# A minibinder against a CheY-like receiver domain, replacement by replacement

The starting design is an 85-residue minibinder that rests its second and third helices against a CheY or CheY-like receiver (REC) domain from Chitinophagaceae.

Target sequence: MQQDNPILVLDDDEDDLQMIREAGEVLQISNHFVFFKNGAELKTYLHESPVSPFLILCDVNMAKSSGFEVRKMLMEDESVRYKSVPFIFWSNHASEKQIQHAYDLPAQGFFFKSPNFQSLCATLSTIVAYWKHSQHPKKL

Starting design: MTKAEKLLAAILDLKKRASKAVNENDIETVEEILLQLAPKLFAFSDLKFERILNGGKGATEEELDEIQEEFDEAAGIAVMYLASQ

Modelled complex:
Amino acid sequence: MQQDNPILVLDDDEDDLQMIREAGEVLQISNHFVFFKNGAELKTYLHESPVSPFLILCDVNMAKSSGFEVRKMLMEDESVRYKSVPFIFWSNHASEKQIQHAYDLPAQGFFFKSPNFQSLCATLSTIVAYWKHSQHPKKL
Amino acid sequence: MTKAEKLLAAILDLKKRASKAVNENDIETVEEILLQLAPKLFAFSDLKFERILNGGKGATEEELDEIQEEFDEAAGIAVMYLASQ
Repeated sequence: MQQDNPILVLDDDEDDLQMIREAGEVLQISNHFVFFKNGAELKTYLHESPVSPFLILCDVNMAKSSGFEVRKMLMEDESVRYKSVPFIFWSNHASEKQIQHAYDLPAQGFFFKSPNFQSLCATLSTIVAYWKHSQHPKKL
Repeated sequence: MTKAEKLLAAILDLKKRASKAVNENDIETVEEILLQLAPKLFAFSDLKFERILNGGKGATEEELDEIQEEFDEAAGIAVMYLASQ
């Protein structure tokens, strides 16, 4: 697994995608970021890509399908090569039900979206550094 | 000690060690400290989730804010130094 493989970001909010794009640039993260606004596009990309992504960041609260539904759809598709890739939920809000649901899912992380750009950069850099060291499902 | 107090103490220790390693130009130690911040980030997320699941009981908002600030500062020290290398 190459540590420079793409970072995939799924979020239907353009402002959130732009903040992540800017964070990647400021942090000089070498990975190419690929942005998706819906789960169907993400699934198509994963199906067509010759290599696994480095990691996936996925919003939970999206208008058409929740991030949990997207994760489930991907897990159920035997042809998608994402199962060894860190899948991280990144949400601006989580209800008690959503948190309970997240504990029941095999995900590699669940974080609240940061309140400001500096906090976003701190979180993103820590996650990327951690997974570059590991290159696959985390070892804690 | 509570989970929040233990987490804050661990982050403060990492921040102190990061500052020292930067002053000594010890790149390898700074890299290791950034990696050690990841499990602290995971523990921080768990504290926020536990508070929501327990009806707002557990770590106070003030404690969570302090942990956020110290985490951001600790990661910032490490990242700024490594970017300059």

Binder helix 2 runs from target Ala129 and Tyr130, across a strand bearing Phe110, Phe111 and Phe112, to Ile99 and Tyr103. Helix 3 lies against target Ser119, Ala122, Thr126 and Leu27.

All structures and binding changes here are computed from predicted interfaces rather than measured. Each trial makes replacements in the parent sequence, meaning the best binder so far, and is compared with it.

## Trial 1: p.Phe42Glu and p.Leu53Val

Binder Phe42 lies against target Phe111 and Tyr130, while Leu53 meets target Glu96, Ile99 and Tyr103. With both replaced, predicted affinity is far lower, and the parent sequence stays. No reliable pose emerges. Burying a carboxylate among aromatic rings is plausibly costly, though neither replacement is tested alone.

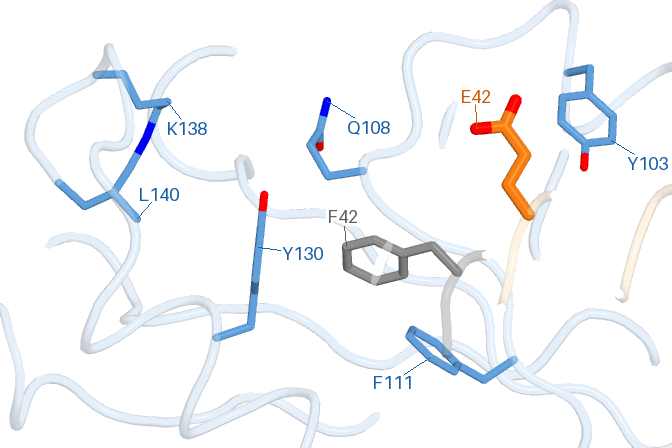
Binder p.Phe42Glu, with the old side chain gray, the new one orange, and target residues including Phe111 and Tyr130 blue. Throughout, dashed lines are the polar contacts of just the one model drawn; a bond that most other predictions lack is treated as absent in the text.

## Trial 2: p.Val79Arg

On binder helix 3, Val79 touches target Leu27. Arginine here underperforms greatly in silico and is dropped. The binder's placement becomes uncertain, perhaps because a long, charged side chain fits poorly beside that leucine.

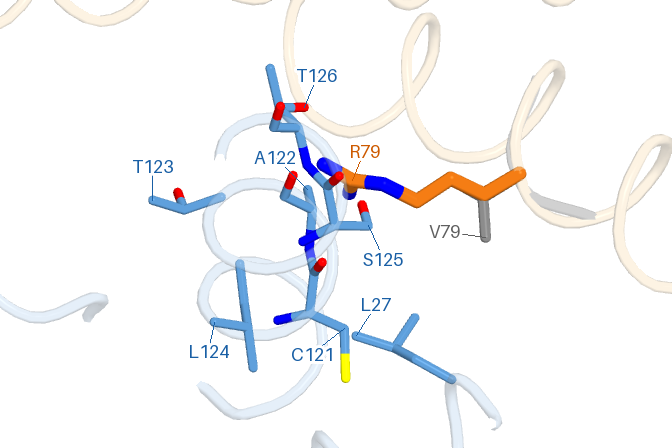
The p.Val79Arg variant laid onto the earlier design's pose, with target Leu27, Ala122, Ser125 and Thr126.

## Trial 3: p.Lys48Ile and p.Gln68Glu

Binder Lys48 rests on target Phe112, and Gln68 grazes target Pro115 and Ser119. The pair is expected to reduce affinity sharply and is discarded. Without a dependable pose, the loss of lysine's flexible reach and the shift toward negative charge both remain possible causes.

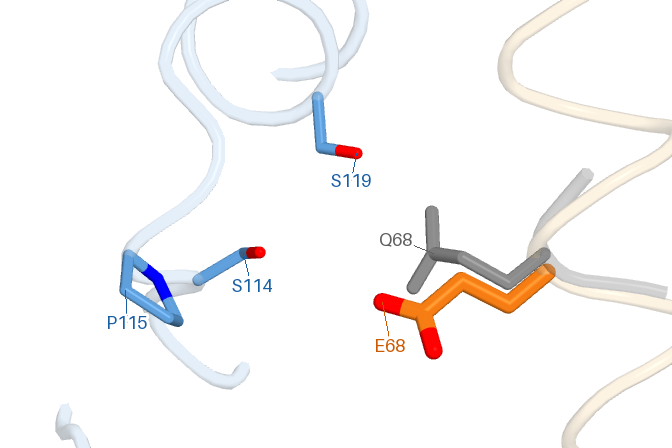
Binder p.Gln68Glu with target Ser114, Pro115 and Ser119.

## Trial 4: p.Ile52Phe

Binder Ile52 sits among target Glu96, Ile99 and Phe112. Predicted affinity is much lower with phenylalanine, so isoleucine stays. The complex cannot be modelled with confidence. Since both residues are hydrophobic, the ring's size or shape is the likely problem.

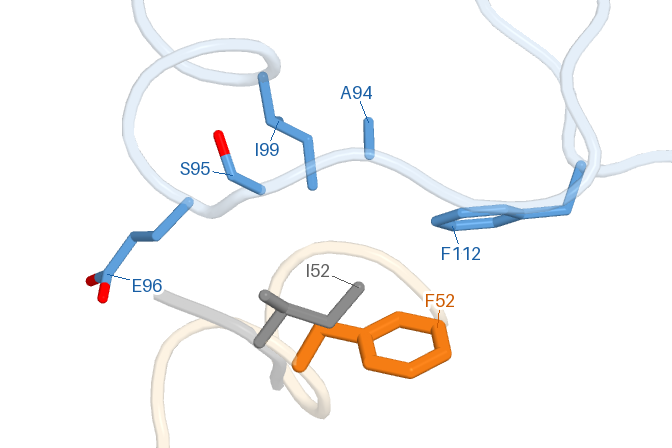
Binder p.Ile52Phe with target Glu96, Ile99 and Phe112.

## Trial 5: p.Pro39Ile

Pro39, in binder helix 2, has no persistent contact with the target. Its replacement underperforms in silico and is set aside. Isoleucine also finds no steady partner, but target Thr126 trades binder Leu41 for Ala38. Proline often bends a helix, so removing it may alter how this one sits.

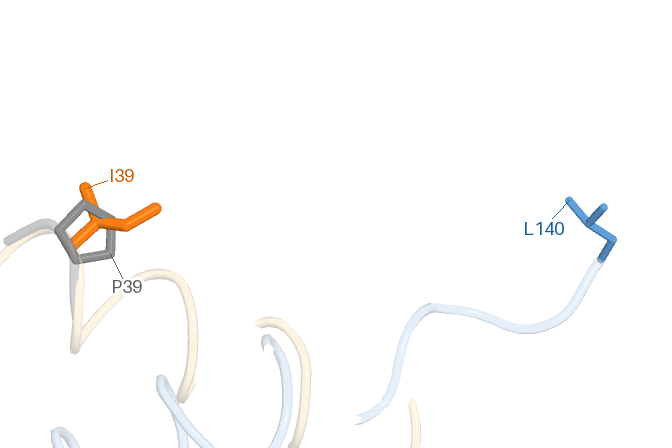
Binder p.Pro39Ile with target Leu140.

## Trial 6: p.Leu35Val and p.Leu53Asn

Binder Leu35 touches target Ala129 and His133, while Leu53 covers target Glu96, Ile99 and Tyr103. Predicted affinity is higher, and both replacements enter the parent sequence. Val35 keeps the same partners, whereas Asn53 retains only target Glu96. These contacts do not explain the gain, and neither replacement can be credited alone.

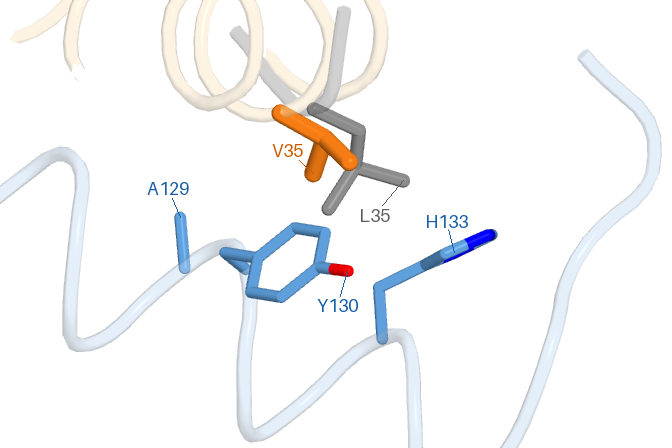
Binder p.Leu35Val with target Ala129, Tyr130 and His133.

## Trial 7: p.Leu34Tyr

Binder Leu34 leans on target Ala129. Tyrosine is expected to reduce affinity greatly and is not kept. No trustworthy pose results. A small alanine lets helices approach closely, which may leave too little room for a phenol ring.

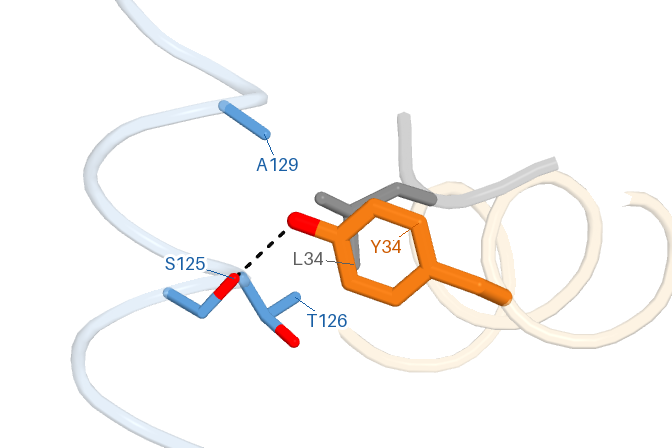
Binder p.Leu34Tyr with target Ser125, Thr126 and Ala129.

## Trial 8: p.Leu41Tyr and p.Phe49Tyr

Binder Leu41 nestles against target Phe111, Thr123 and Ile127, and Phe49 against target Ile99, Tyr103, Phe110 and Phe112. The variant underperforms by a wide margin in silico, leaving the parent sequence unchanged.

Tyr41 keeps target Phe111 and hydrogen-bonds to the Phe112 backbone, while Tyr49 touches only target Ile99 and Gln100. Binder Ser45 gains a hydrogen bond to the target's Phe110 backbone, but binder Ile52 loses Phe112. The new contacts apparently fail to repay the lost hydrophobic packing.

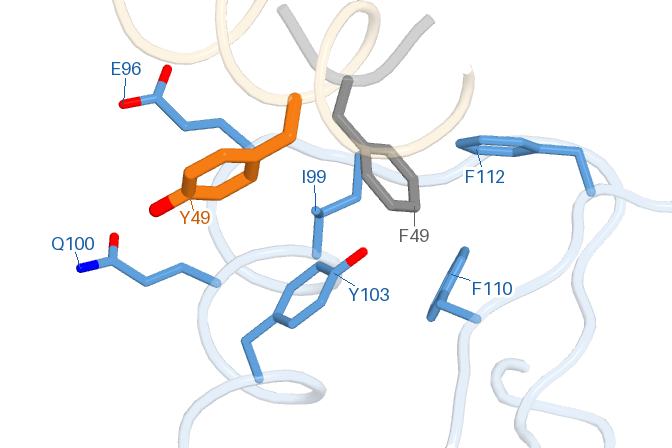
Binder p.Phe49Tyr with target Ile99, Gln100, Tyr103, Phe110 and Phe112.

## Trial 9: p.Asn53Ala and p.Phe71Asp

Binder Asn53 touches target Glu96, and Phe71 lies over target Ala122 and Thr126. Predicted affinity is far lower, and neither replacement survives. The binding arrangement is unresolved. Exchanging a broad nonpolar ring for a short acid seems the likelier cause, but the alanine may contribute.

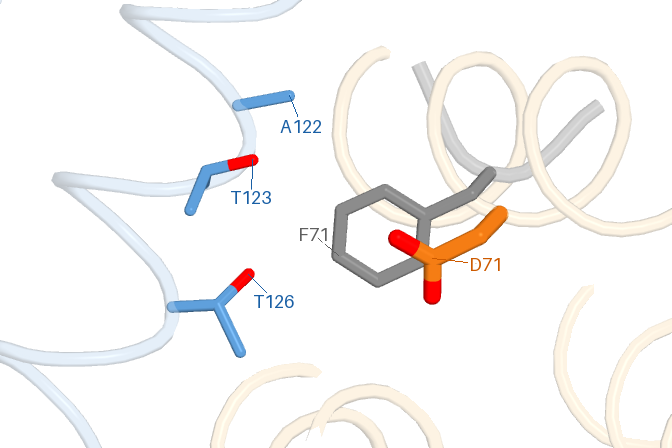
Binder p.Phe71Asp with target Ala122, Thr123 and Thr126.

## Trial 10: p.Leu34Tyr and p.Ile52Gln

In the parent sequence, Leu34 meets target Ala129 and Ile52 meets target Phe112. Together the replacements are expected to reduce affinity steeply, and both are dropped. The pose is again uncertain. Tyr34 alone produces a large loss in trial 7, so little can be inferred about glutamine.

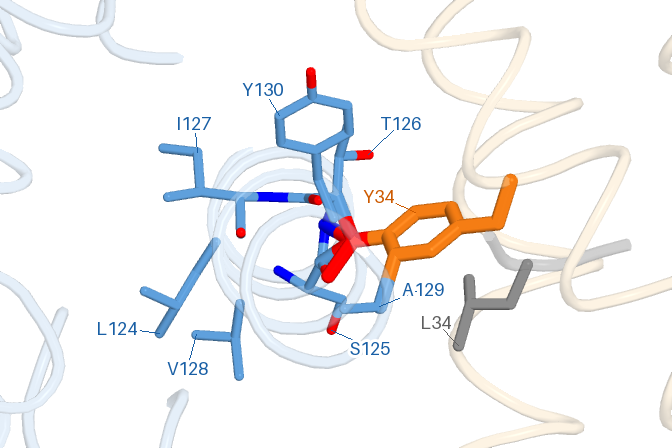
Binder p.Leu34Tyr with the target stretch from Leu124 to Tyr130.

## Trial 11: p.Ala38Leu and p.Phe49Trp

Binder Ala38 touches target Tyr130, while Phe49 sits among target Ile99, Tyr103, Phe110 and Phe112. Enlarging both gives much lower predicted affinity, so the parent sequence stands.

Leu38 adds target Phe111, Thr126 and Ile127, and Trp49 adds target His93 and Ala94 but leaves Tyr103. Meanwhile binder Leu41, Phe42 and Val79 lose target Ile127, Tyr130 and Leu27, respectively. The larger side chains may gain their contacts by displacing well-seated residues.

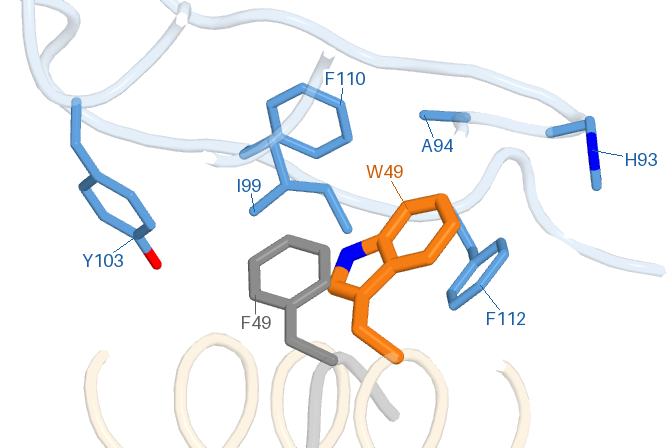
Binder p.Phe49Trp with target His93, Ala94, Ile99, Tyr103, Phe110 and Phe112.

## Trial 12: p.Ser45Lys and p.Lys48Trp

Binder Ser45 and Lys48 face the target strand at Phe111 and Phe112, respectively. This variant strongly underperforms in silico and is discarded. It has no convincing docked arrangement, possibly because the added bulk holds helix 2 away from the strand.

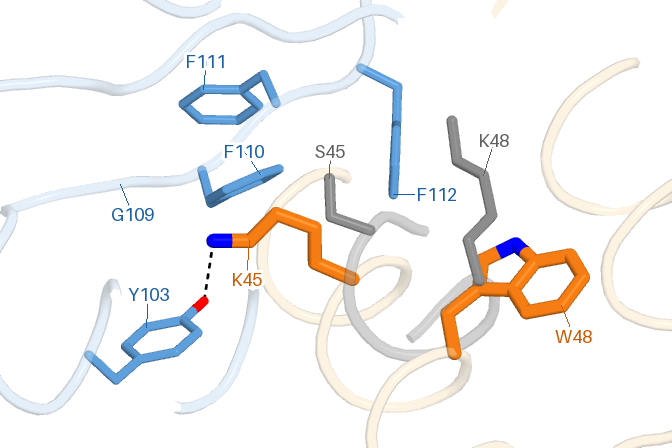
Binder p.Ser45Lys and p.Lys48Trp with target Phe110, Phe111 and Phe112.

## Trial 13: p.Glu32Asp and p.Gln68His

Binder Glu32 brushes target Leu140, and Gln68 lightly meets target Pro115 and Ser119. Predicted affinity is lower, and the pair is not retained.

Asp32 has no lasting contact, while His68 hydrogen-bonds to target Ser119, and binder Ser45 to the target's Phe110 backbone. However, binder Ile52, Asn53 and Asp72 lose packing against target Phe112, Glu96 and Ala122, respectively, which may outweigh those bonds.

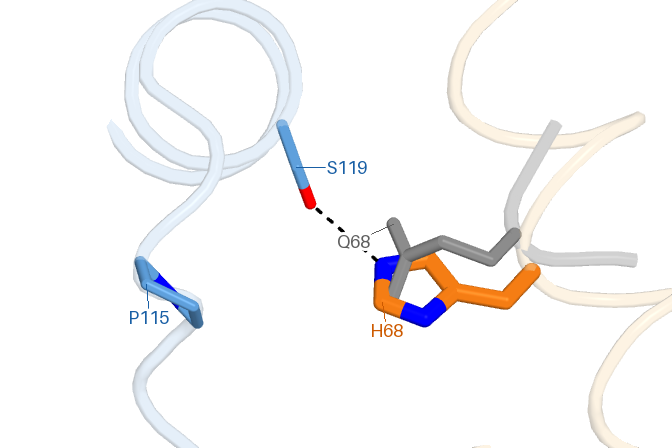
Binder p.Gln68His with target Pro115 and Ser119.

## Trial 14: p.Ser45Thr

Binder Ser45 rests against target Phe111. Threonine is expected to enhance affinity greatly and joins the parent sequence.

Thr45 contacts target Phe110 and Phe112 and hydrogen-bonds to the Phe110 backbone. Elsewhere, binder Leu34 gains target Thr126, and Asn53 loses target Glu96. Threonine keeps serine's hydroxyl and adds a methyl group, which probably suits a strand offering both backbone polarity and aromatic rings. Serine also bonds to that backbone in trials 8 and 13, suggesting that the added packing matters.

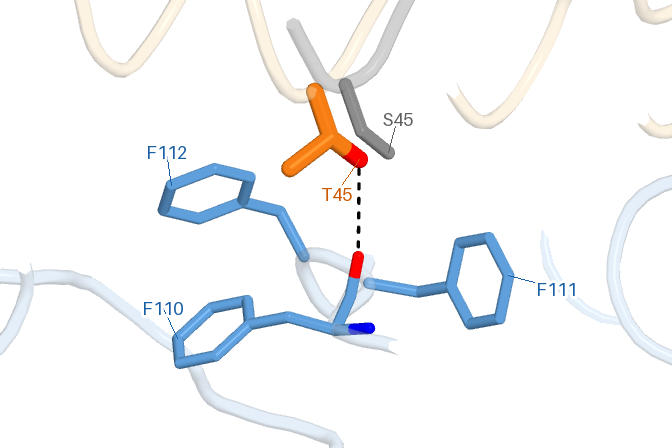
Binder p.Ser45Thr with target Phe110, Phe111 and Phe112.

## Trial 15: p.Leu41Met

Binder Leu41 contacts target Phe111, Thr123 and Ile127. With methionine, predicted affinity is far lower, so leucine remains. Met41 keeps target Thr123 and Ile127 but loses Phe111, the reverse of tyrosine in trial 8. Leucine's branched shape seems better able to bridge the target's strand and helix.

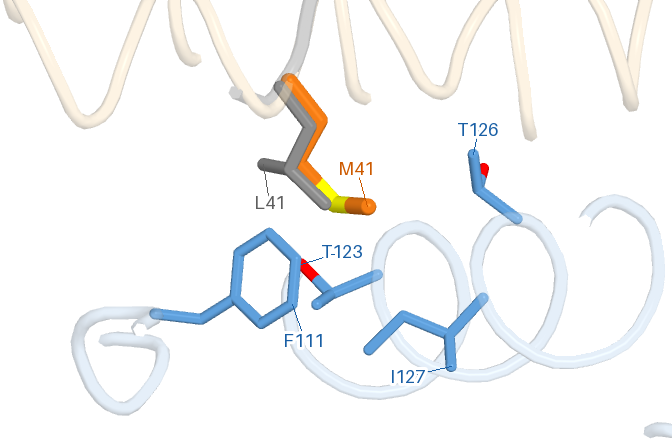
Binder p.Leu41Met with target Phe111, Thr123, Thr126 and Ile127.

## Trial 16: p.Asn53Leu and p.Val79Ala

Binder Asn53 now only skims target Glu96 and Ile99, while Val79 touches target Leu27. The variant outperforms the parent sequence in silico, and both replacements are kept.

The restored Leu53 covers target Glu96, Ile99 and Tyr103. Ala79 hardly reaches target Leu27 and Ser125, but binder Met80, Ala83 and Leu34 gain target Val26, Leu27 and Ser125, respectively, while Val35 loses target Tyr130. Renewed leucine packing, a closer approach of helix 3, or both could account for the gain.

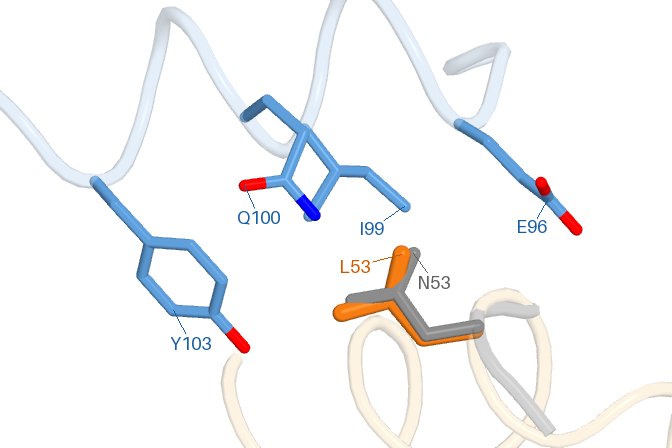
Binder p.Asn53Leu with target Glu96, Ile99, Gln100 and Tyr103.

## The resulting design

The best design overall comes from trial 16: MTKAEKLLAAILDLKKRASKAVNENDIETVEEILVQLAPKLFAFTDLKFERILNGGKGATEEELDEIQEEFDEAAGIAAMYLASQ

It differs from the start by p.Leu35Val, p.Ser45Thr and p.Val79Ala. Its interface is modelled with confidence, and its predicted affinity is far higher than the starting design's.

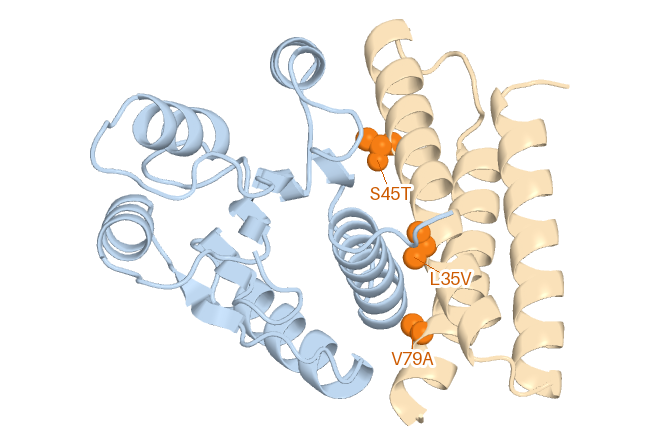
The final complex, with the target pale blue, the binder pale orange, and side chains that differ from the start as orange spheres.

## What this target wants from a binder

The predictions favor closely fitted hydrophobic side chains along binder helix 2. Leu41 bridges target Phe111 and Thr123, Phe42 meets target Phe111 and Tyr130, and Phe49 and Ile52 cover target Ile99 and Phe112. Among them, a small threonine at position 45, facing the target strand, gives the clearest individual gain.

Around this core, the favored binder has aliphatic Leu34, Val35 and Ala38, keeps Pro39, and lays Lys48 on target Phe112. Position 53 appears more tolerant, since leucine and asparagine each occur in an improved pair. On helix 3, Phe71 covers target Ala122 and Thr126, Asp72 hydrogen-bonds to target Ser119, and position 79 is small and nonpolar.

The predictions argue directly against tyrosine at binder position 34, isoleucine at 39, methionine at 41, phenylalanine at 52 and arginine at 79. Paired trials also caution, less conclusively, against acids at 42 and 71 and bulkier residues at 38, 45, 48 and 49. Throughout, they tend to disfavor extra bulk or hydrogen bonds that come at the expense of the core's existing fit.